# Substitutions in a minibinder against a DnaJ-like chaperone

The site on this DnaJ-like chaperone protein from Gammaproteobacteria poses a problem of mixed chemistry. Its helices and connecting loop place basic, acidic and nonpolar side chains close together, and a binder must accommodate them all. The starting design is a 63-residue minibinder with two helices.

Target: MDQLEAMLRGAYAGQAGGTSNYSTSQQIDDAYKVLGVSSEASDQEIKRAYRKLMSENHPDKLAGRGMPESMRDMAEERTREISHAYDVIKEARSKGH

Starting binder: SLSAEDKRVLRRTLLFAINKMKVMVRELKAAAAAGTAGEDDAEDLRDVKAAIKHDKKFRKKLQ

Predicted complex (target, then binder):
């Protein structure tokens, strides 16, 4: 089912890469951008970036500024995006990417 | 004031983050015990623990 999920994920992502597919290479590149690290960063640098983003990015801090309810949904999306980016990079490096 | 739906979304998000940060704490403690801790690991451990404490406190207030 991995191929089907990748195809659905690409179509769902709105074809940001200019093709109908959201390639594995683009997913990996985007994950590095989400964590704010180079693709050449060490595993320790990547882990540290992930830890800092997760520990610093909380929806309650955004809500405390009087943000609209829609911003809370965006904060949840950001939290999950950070975790997903780390998972993508871990999987890619386990396969030699 | 926060609606019931807002509280539900925030509580769910905080729990997700807390659980991920607990894994970070376990990894940082394991590296320290194995003698493989990085130079910044002690600071990171303090920061992650503080974030867990903060998120747990806030999540309890949303009950």
């Amino acid at each position: 089912m991995d191929q089907l999920e990748a195809m659905l994920r690409g179509a769902y992502a709105g074809q940001a890469g200019g093709t109908s597919n959201y390639s594995t290479s683009q997913q990996i590149d985007d994950a590095y951008k989400v964590l704010g690290v180079s693709s050449e960063a060490s595993d320790q640098e990547i882990k540290r970036a992930y830890r800092k983003l997760m520990s610093e990015n909380h929806p309650d801090k955004l809500a405390g500024r009087g943000m609209p309810e829609s911003m809370r949904d965006m904060a949840e999306e950001r939290t999950r995006e950070i975790s997903h980016a780390y998972d993508v990079i871990k999987e890619a490096r386990s396969k030699g990417h | 004031s926060l609606s019931a739906e807002d509280k539900r979304v925030l509580r769910r998000t905080l729990l997700f983050a807390i659980n991920k940060m607990k894994v970070m704490v376990r990894e940082l403690k394991a590296a320290a015990a194995a003698g493989t801790a990085g130079e910044d690991d002690a600071e990171d451990l303090r920061d992650v623990k503080a974030a867990i404490k903060h998120d747990k406190k806030f999540r309890k207030k949303l009950q």

All structures and effects come from computational prediction, with no laboratory measurement. Each round modifies the incumbent, the best binder so far, which changes only when a variant outperforms it.

## Round 1: T13K/D47L

Binder T13, in helix 1, packs against target P59, E76 and T79, while D47 in helix 2 grazes target S55. With T13K/D47L, predicted affinity falls sharply. No reliable pose emerges. A long, charged lysine may not fit the threonine's niche, although D47L could also be responsible.

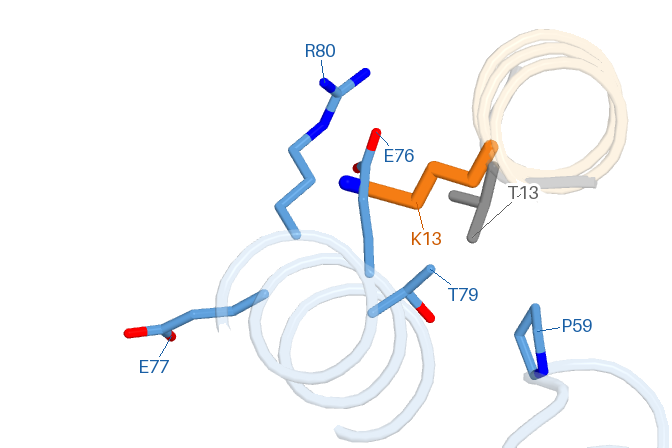
T13K on the earlier pose near target P59, E76 and T79, with the old side chain gray, the new one orange and target residues blue. These views use one predicted model apiece and draw its polar contacts as dashes; the text follows the consensus of the predictions, so the two can differ.

## Round 2: L2W/M21Y/D40E

Binder L2 has no steady contact, M21 rests on target M54 and S55, and the loop residue D40 forms a salt bridge with target R48. L2W/M21Y/D40E appears highly detrimental to predicted binding. The complex cannot be modelled with confidence; crowding by the rigid tyrosine is one possible cause.

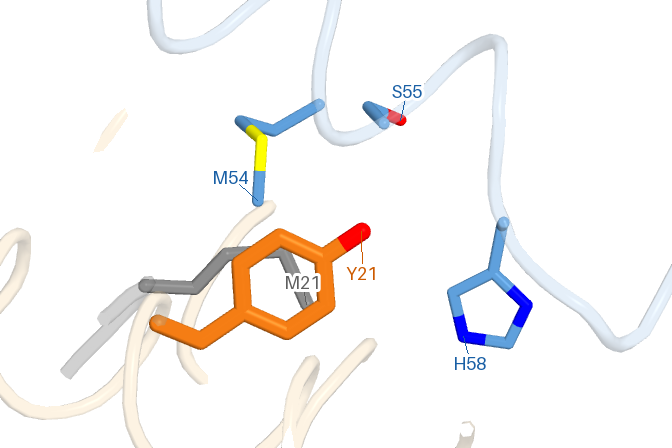
M21Y near target M54, S55 and H58.

## Round 3: H54R

Binder H54, in helix 2, hydrogen-bonds to target D60. Modelled binding after H54R is improved, and the variant becomes the incumbent. The arginine hydrogen-bonds to the backbone of target S55 and N57, and both bonds to and packs against target H58. Its reach and multiple donors probably suit this helix-to-loop junction.

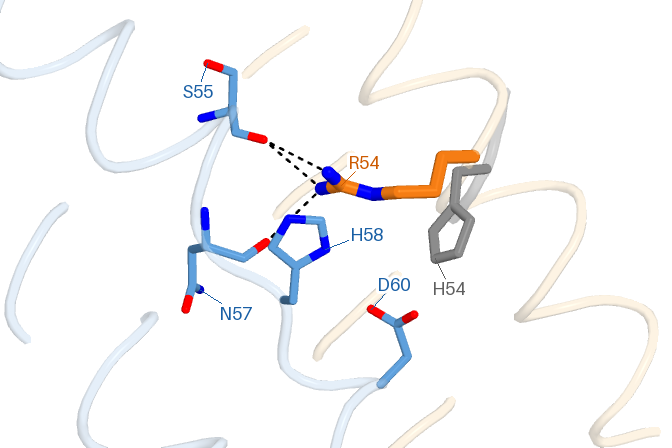
H54R with target S55, N57, H58 and D60.

## Round 4: E5R/K20R/D55S

Binder E5 brushes target R72, K20 lies on target M54, and D55 sits near the like-charged target D60. What E5R/K20R/D55S does, in the model, is reduce binding. Yet new bonds form: R5 pairs with target E69 and D73, R20 reaches target Y50, S83 and D87, and binder S55 bonds to target H58. These may not repay the loss of binder M21's packing and of R54's bond to the target N57 backbone.

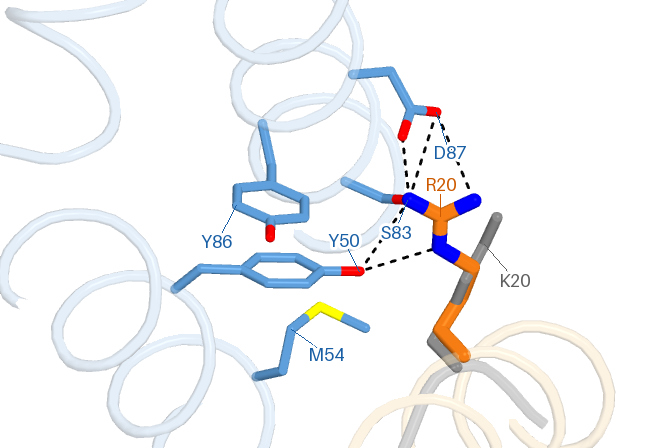
K20R with target Y50, M54, S83 and D87.

## Round 5: L10F/A17Q/K20E

Binder L10 packs against target P59 and A63, A17 barely reaches target M54 and T79, and K20 rests on target M54. In silico, the variant's affinity declines relative to the incumbent. F10 trades target P59 for R72, Q17 engages target M54 and N57, and E20 bonds to target Y50. Lost packing at position 10 or 20 may outweigh the gains.

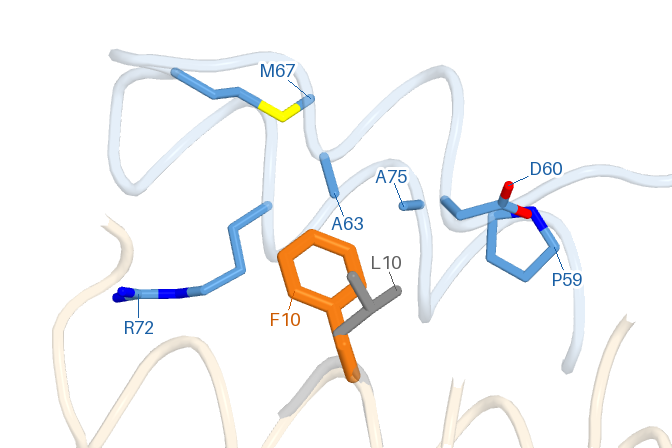
L10F near target P59, A63 and R72.

## Round 6: D6F/R12H

Binder D6 and R12, both in helix 1, form salt bridges with target R72 and E76, respectively. With D6F/R12H, computed affinity drops. F6 finds no steady partner, H12 only skims target R80, and binder T13 leaves target P59. Removing these charge pairs without replacement is the likely cost.

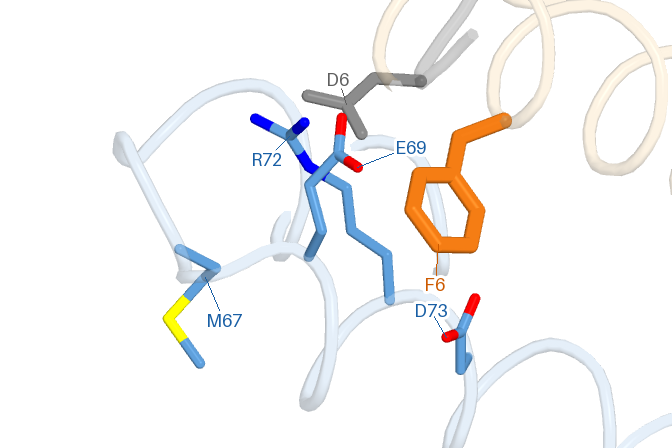
D6F near target E69, R72 and D73.

## Round 7: S1N/L10P/F16A

Binder S1 grazes target G66, L10 contacts target P59 and A63, and F16 covers target T79, R80 and S83. S1N/L10P/F16A appears severely detrimental to modelled binding. No dependable pose remains. Proline may disrupt helix 1, and alanine offers little of the aromatic ring's surface.

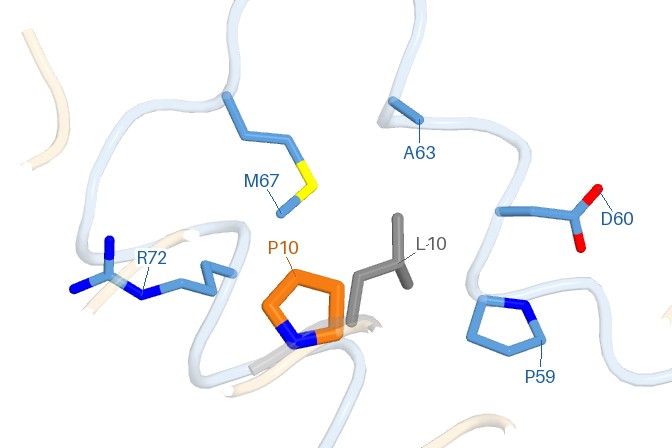
L10P on the earlier pose near target P59, A63 and R72.

## Round 8: L28I/V48L

Binder L28 in helix 1 packs against target R51, and V48 in helix 2 lightly touches target R51 and S55. Predicted binding after L28I/V48L is about unchanged, so the incumbent stays. Both replacements retain the same contacts, consistent with conservative exchanges among aliphatic side chains.

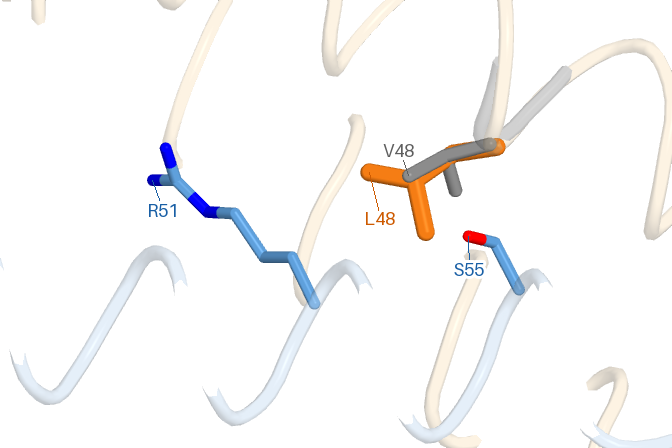
V48L beside target R51 and S55.

## Round 9: L14H/M21S/D44W

Binder L14 rests on target P59, M21 on target M54 and S55, and D44 pairs with target R48 and R51. These substitutions greatly reduce computed binding. The pose becomes uncertain, plausibly because nonpolar packing is removed while a bulky indole confronts the arginines.

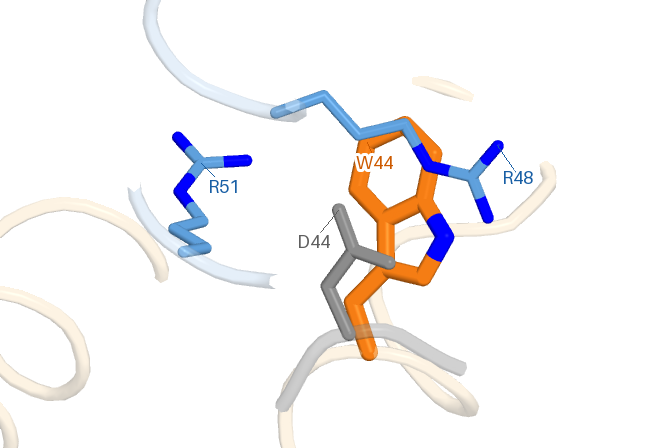
D44W on the earlier pose near target R48 and R51.

## Round 10: L10F/R54N/F58T

Binder L10 contacts target P59 and A63, R54 bonds to target S55, N57 and H58, and F58 lies against target D60. In silico, affinity falls far below the incumbent's. No credible pose is found. All three positions face the target loop, which the shorter asparagine and threonine may fail to reach.

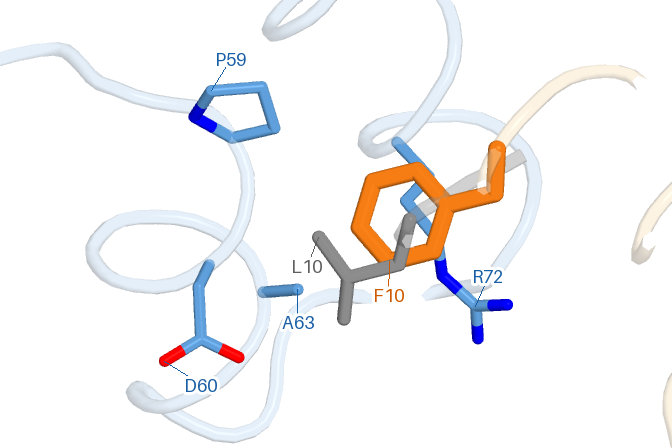
L10F near target P59, D60, A63 and R72.

## Round 11: D6T/L28I

Binder D6 forms a salt bridge with target R72, and L28 packs against target R51. With D6T/L28I, predicted affinity climbs, and both substitutions carry forward. T6 hydrogen-bonds to and packs against target R72, while I28 keeps the leucine's contact. The neutral result of round 8 points to threonine as the likelier contributor, though it is not tested alone.

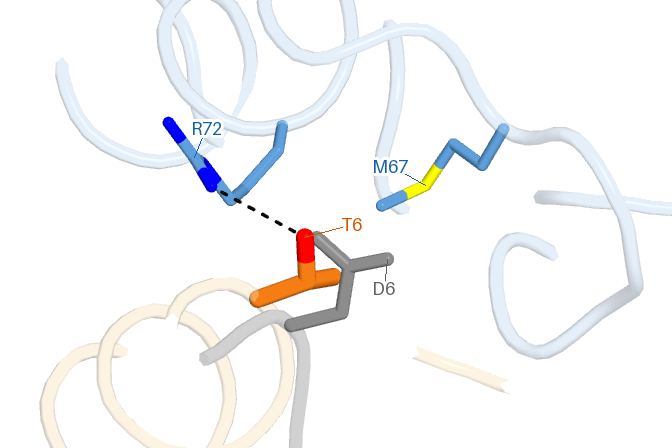
D6T with target M67 and R72.

## Round 12: R54G

Binder R54 engages target S55, N57 and H58. R54G appears strongly detrimental to predicted binding. Glycine makes no steady contact, and a new bond from binder D55 to target H58 does not compensate. This single substitution supports the arginine's importance, although glycine may also loosen helix 2.

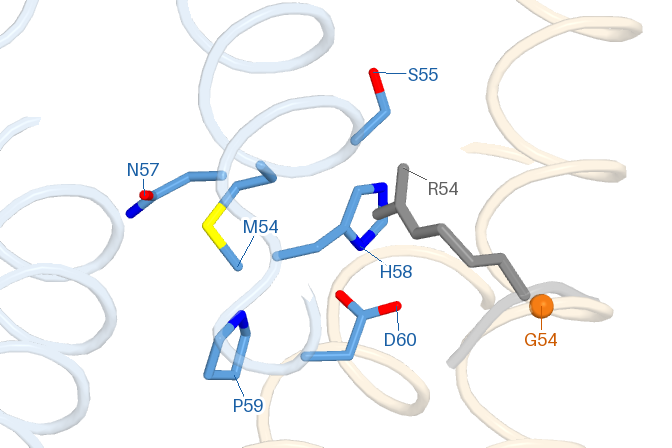
R54G near target S55, N57 and H58.

## Round 13: T6D/K20E/K29E

Binder T6 bonds to target R72, K20 packs against target M54 and S83, and K29 has no steady partner. Modelled binding after T6D/K20E/K29E is much reduced. D6 restores the salt bridge to target R72, E20 bonds to target Y50 and S83 while still touching M54, and E29 remains unengaged. These contacts do not explain so large a decline.

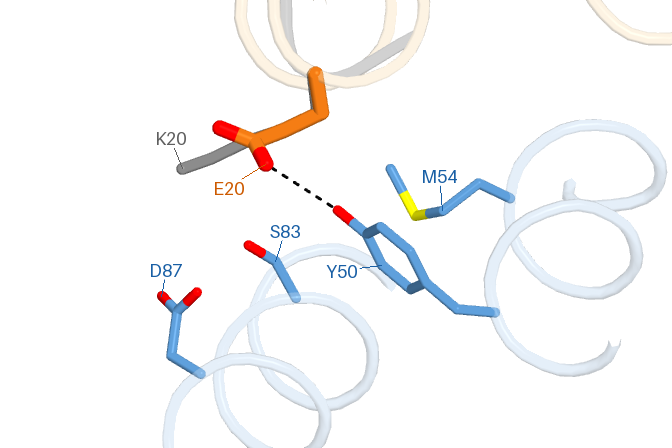
K20E with target Y50, M54, S83 and D87.

## Round 14: A17Q/N19D/D44Q

Binder A17 grazes target M54 and T79, N19 has no steady contact, and D44 forms salt bridges with target R48 and R51. A17Q/N19D/D44Q boosts computed binding and gives a new incumbent. Q17 packs against target M54 and P59 and hydrogen-bonds to target N57, including its backbone. Q44 bonds to target R51 and the R48 backbone, D19 stays unengaged, and binder E43 loses its salt bridge to target R48.

Glutamine's combination of packing and hydrogen bonding may suit both sites. Credit cannot be divided, and the decline with A17Q in round 5 suggests that accompanying substitutions matter.

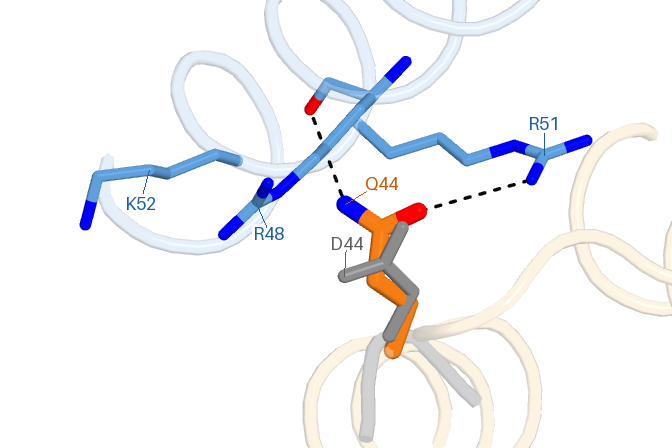
D44Q with target R48, R51 and K52.

## Round 15: L2Y/T6E/E27L

Binder L2 now packs against target A63, T6 bonds to target R72, and E27 brushes target R51. In silico, the variant's affinity declines steeply. Its placement is unresolved; larger side chains may crowd the binder's N-terminal end against the target.

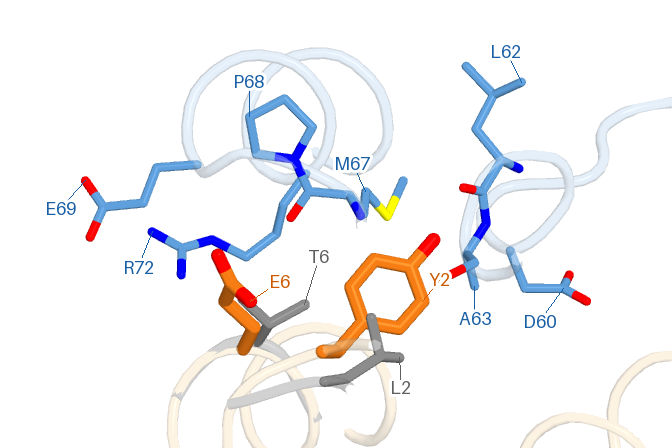
T6E and L2Y on the earlier pose near target A63, M67, E69 and R72.

## Round 16: L2N/D40E

Binder L2 contacts target A63, and D40 pairs with target R48. With L2N/D40E, predicted affinity drops substantially. E40 keeps the salt bridge, but N2 has no steady contact and the pose shifts, costing binder T6 its bond to target R72. Leucine may help seat this end, although D40E cannot be ruled out.

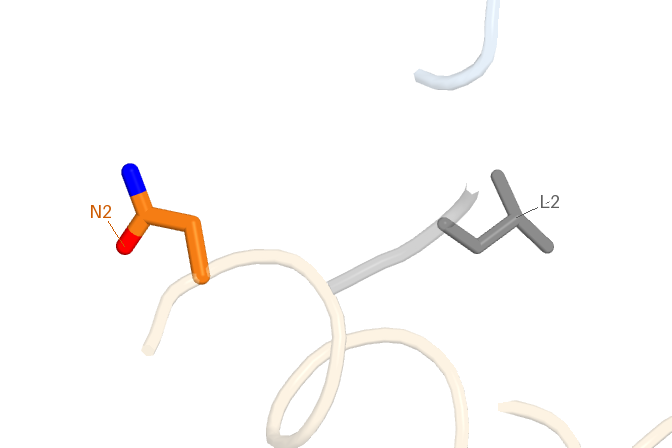
L2N, with the old binder laid onto the new pose and no target residue near enough to draw.

## Round 17: Q17N

Binder Q17 packs against target M54 and P59 and bonds to target N57. Q17N appears highly detrimental to modelled binding. N17 packs only against target T79, while binder L2 loses target A63 and binder E5 loses target R72. One methylene shorter, the amide probably cannot reach the loop.

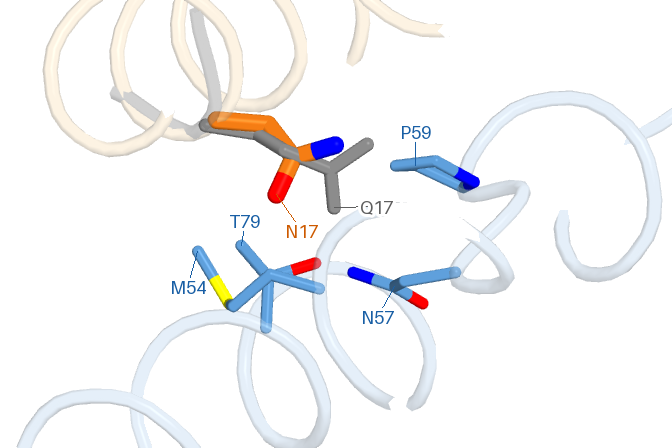
Q17N near target M54, N57, P59 and T79.

## The resulting design

The best design comes from round 14 and carries D6T/A17Q/N19D/L28I/D44Q/H54R. Its predicted binding is far better than the starting binder's, and its interface is modelled with confidence.

Final binder: SLSAETKRVLRRTLLFQIDKMKVMVREIKAAAAAGTAGEDDAEQLRDVKAAIKRDKKFRKKLQ

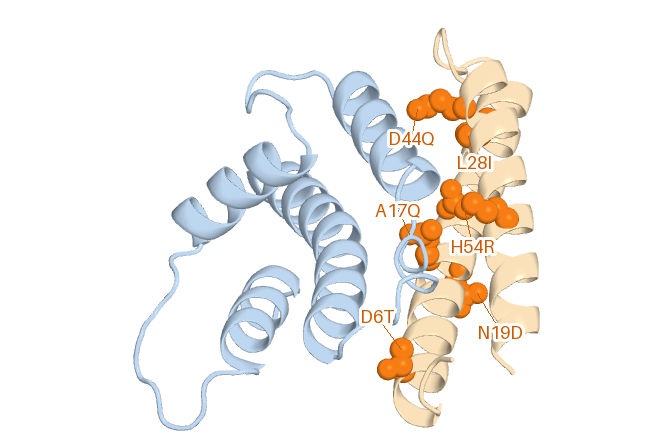
The final complex, with the target pale blue, the binder pale orange and side chains differing from the start as orange spheres.

## What the target favors

The predictions most clearly favor long hydrogen-bonding side chains directed at target S55, N57 and H58: arginine at binder position 54 and glutamine at 17. Shortening either is costly.

Evidence elsewhere comes from combined substitutions or modelled contacts. The favored design packs binder L10 against target M67, T13 and L14 against target P59, F16 against target T79, R80 and S83, and M21 and M24 against target M54. Binder D40 and D41 supply acids for target R48 and R51, and R12 pairs with target E76. Neutral polar side chains also appear to suit the target's arginines, as with binder T6 and Q44.

The predictions disfavor combinations that put proline in helix 1, shrink packing residues, place aromatics at binder positions 2, 6, 10, 21 or 44, or reverse the charge of binder K20. Extra salt bridges do not by themselves ensure better predicted binding.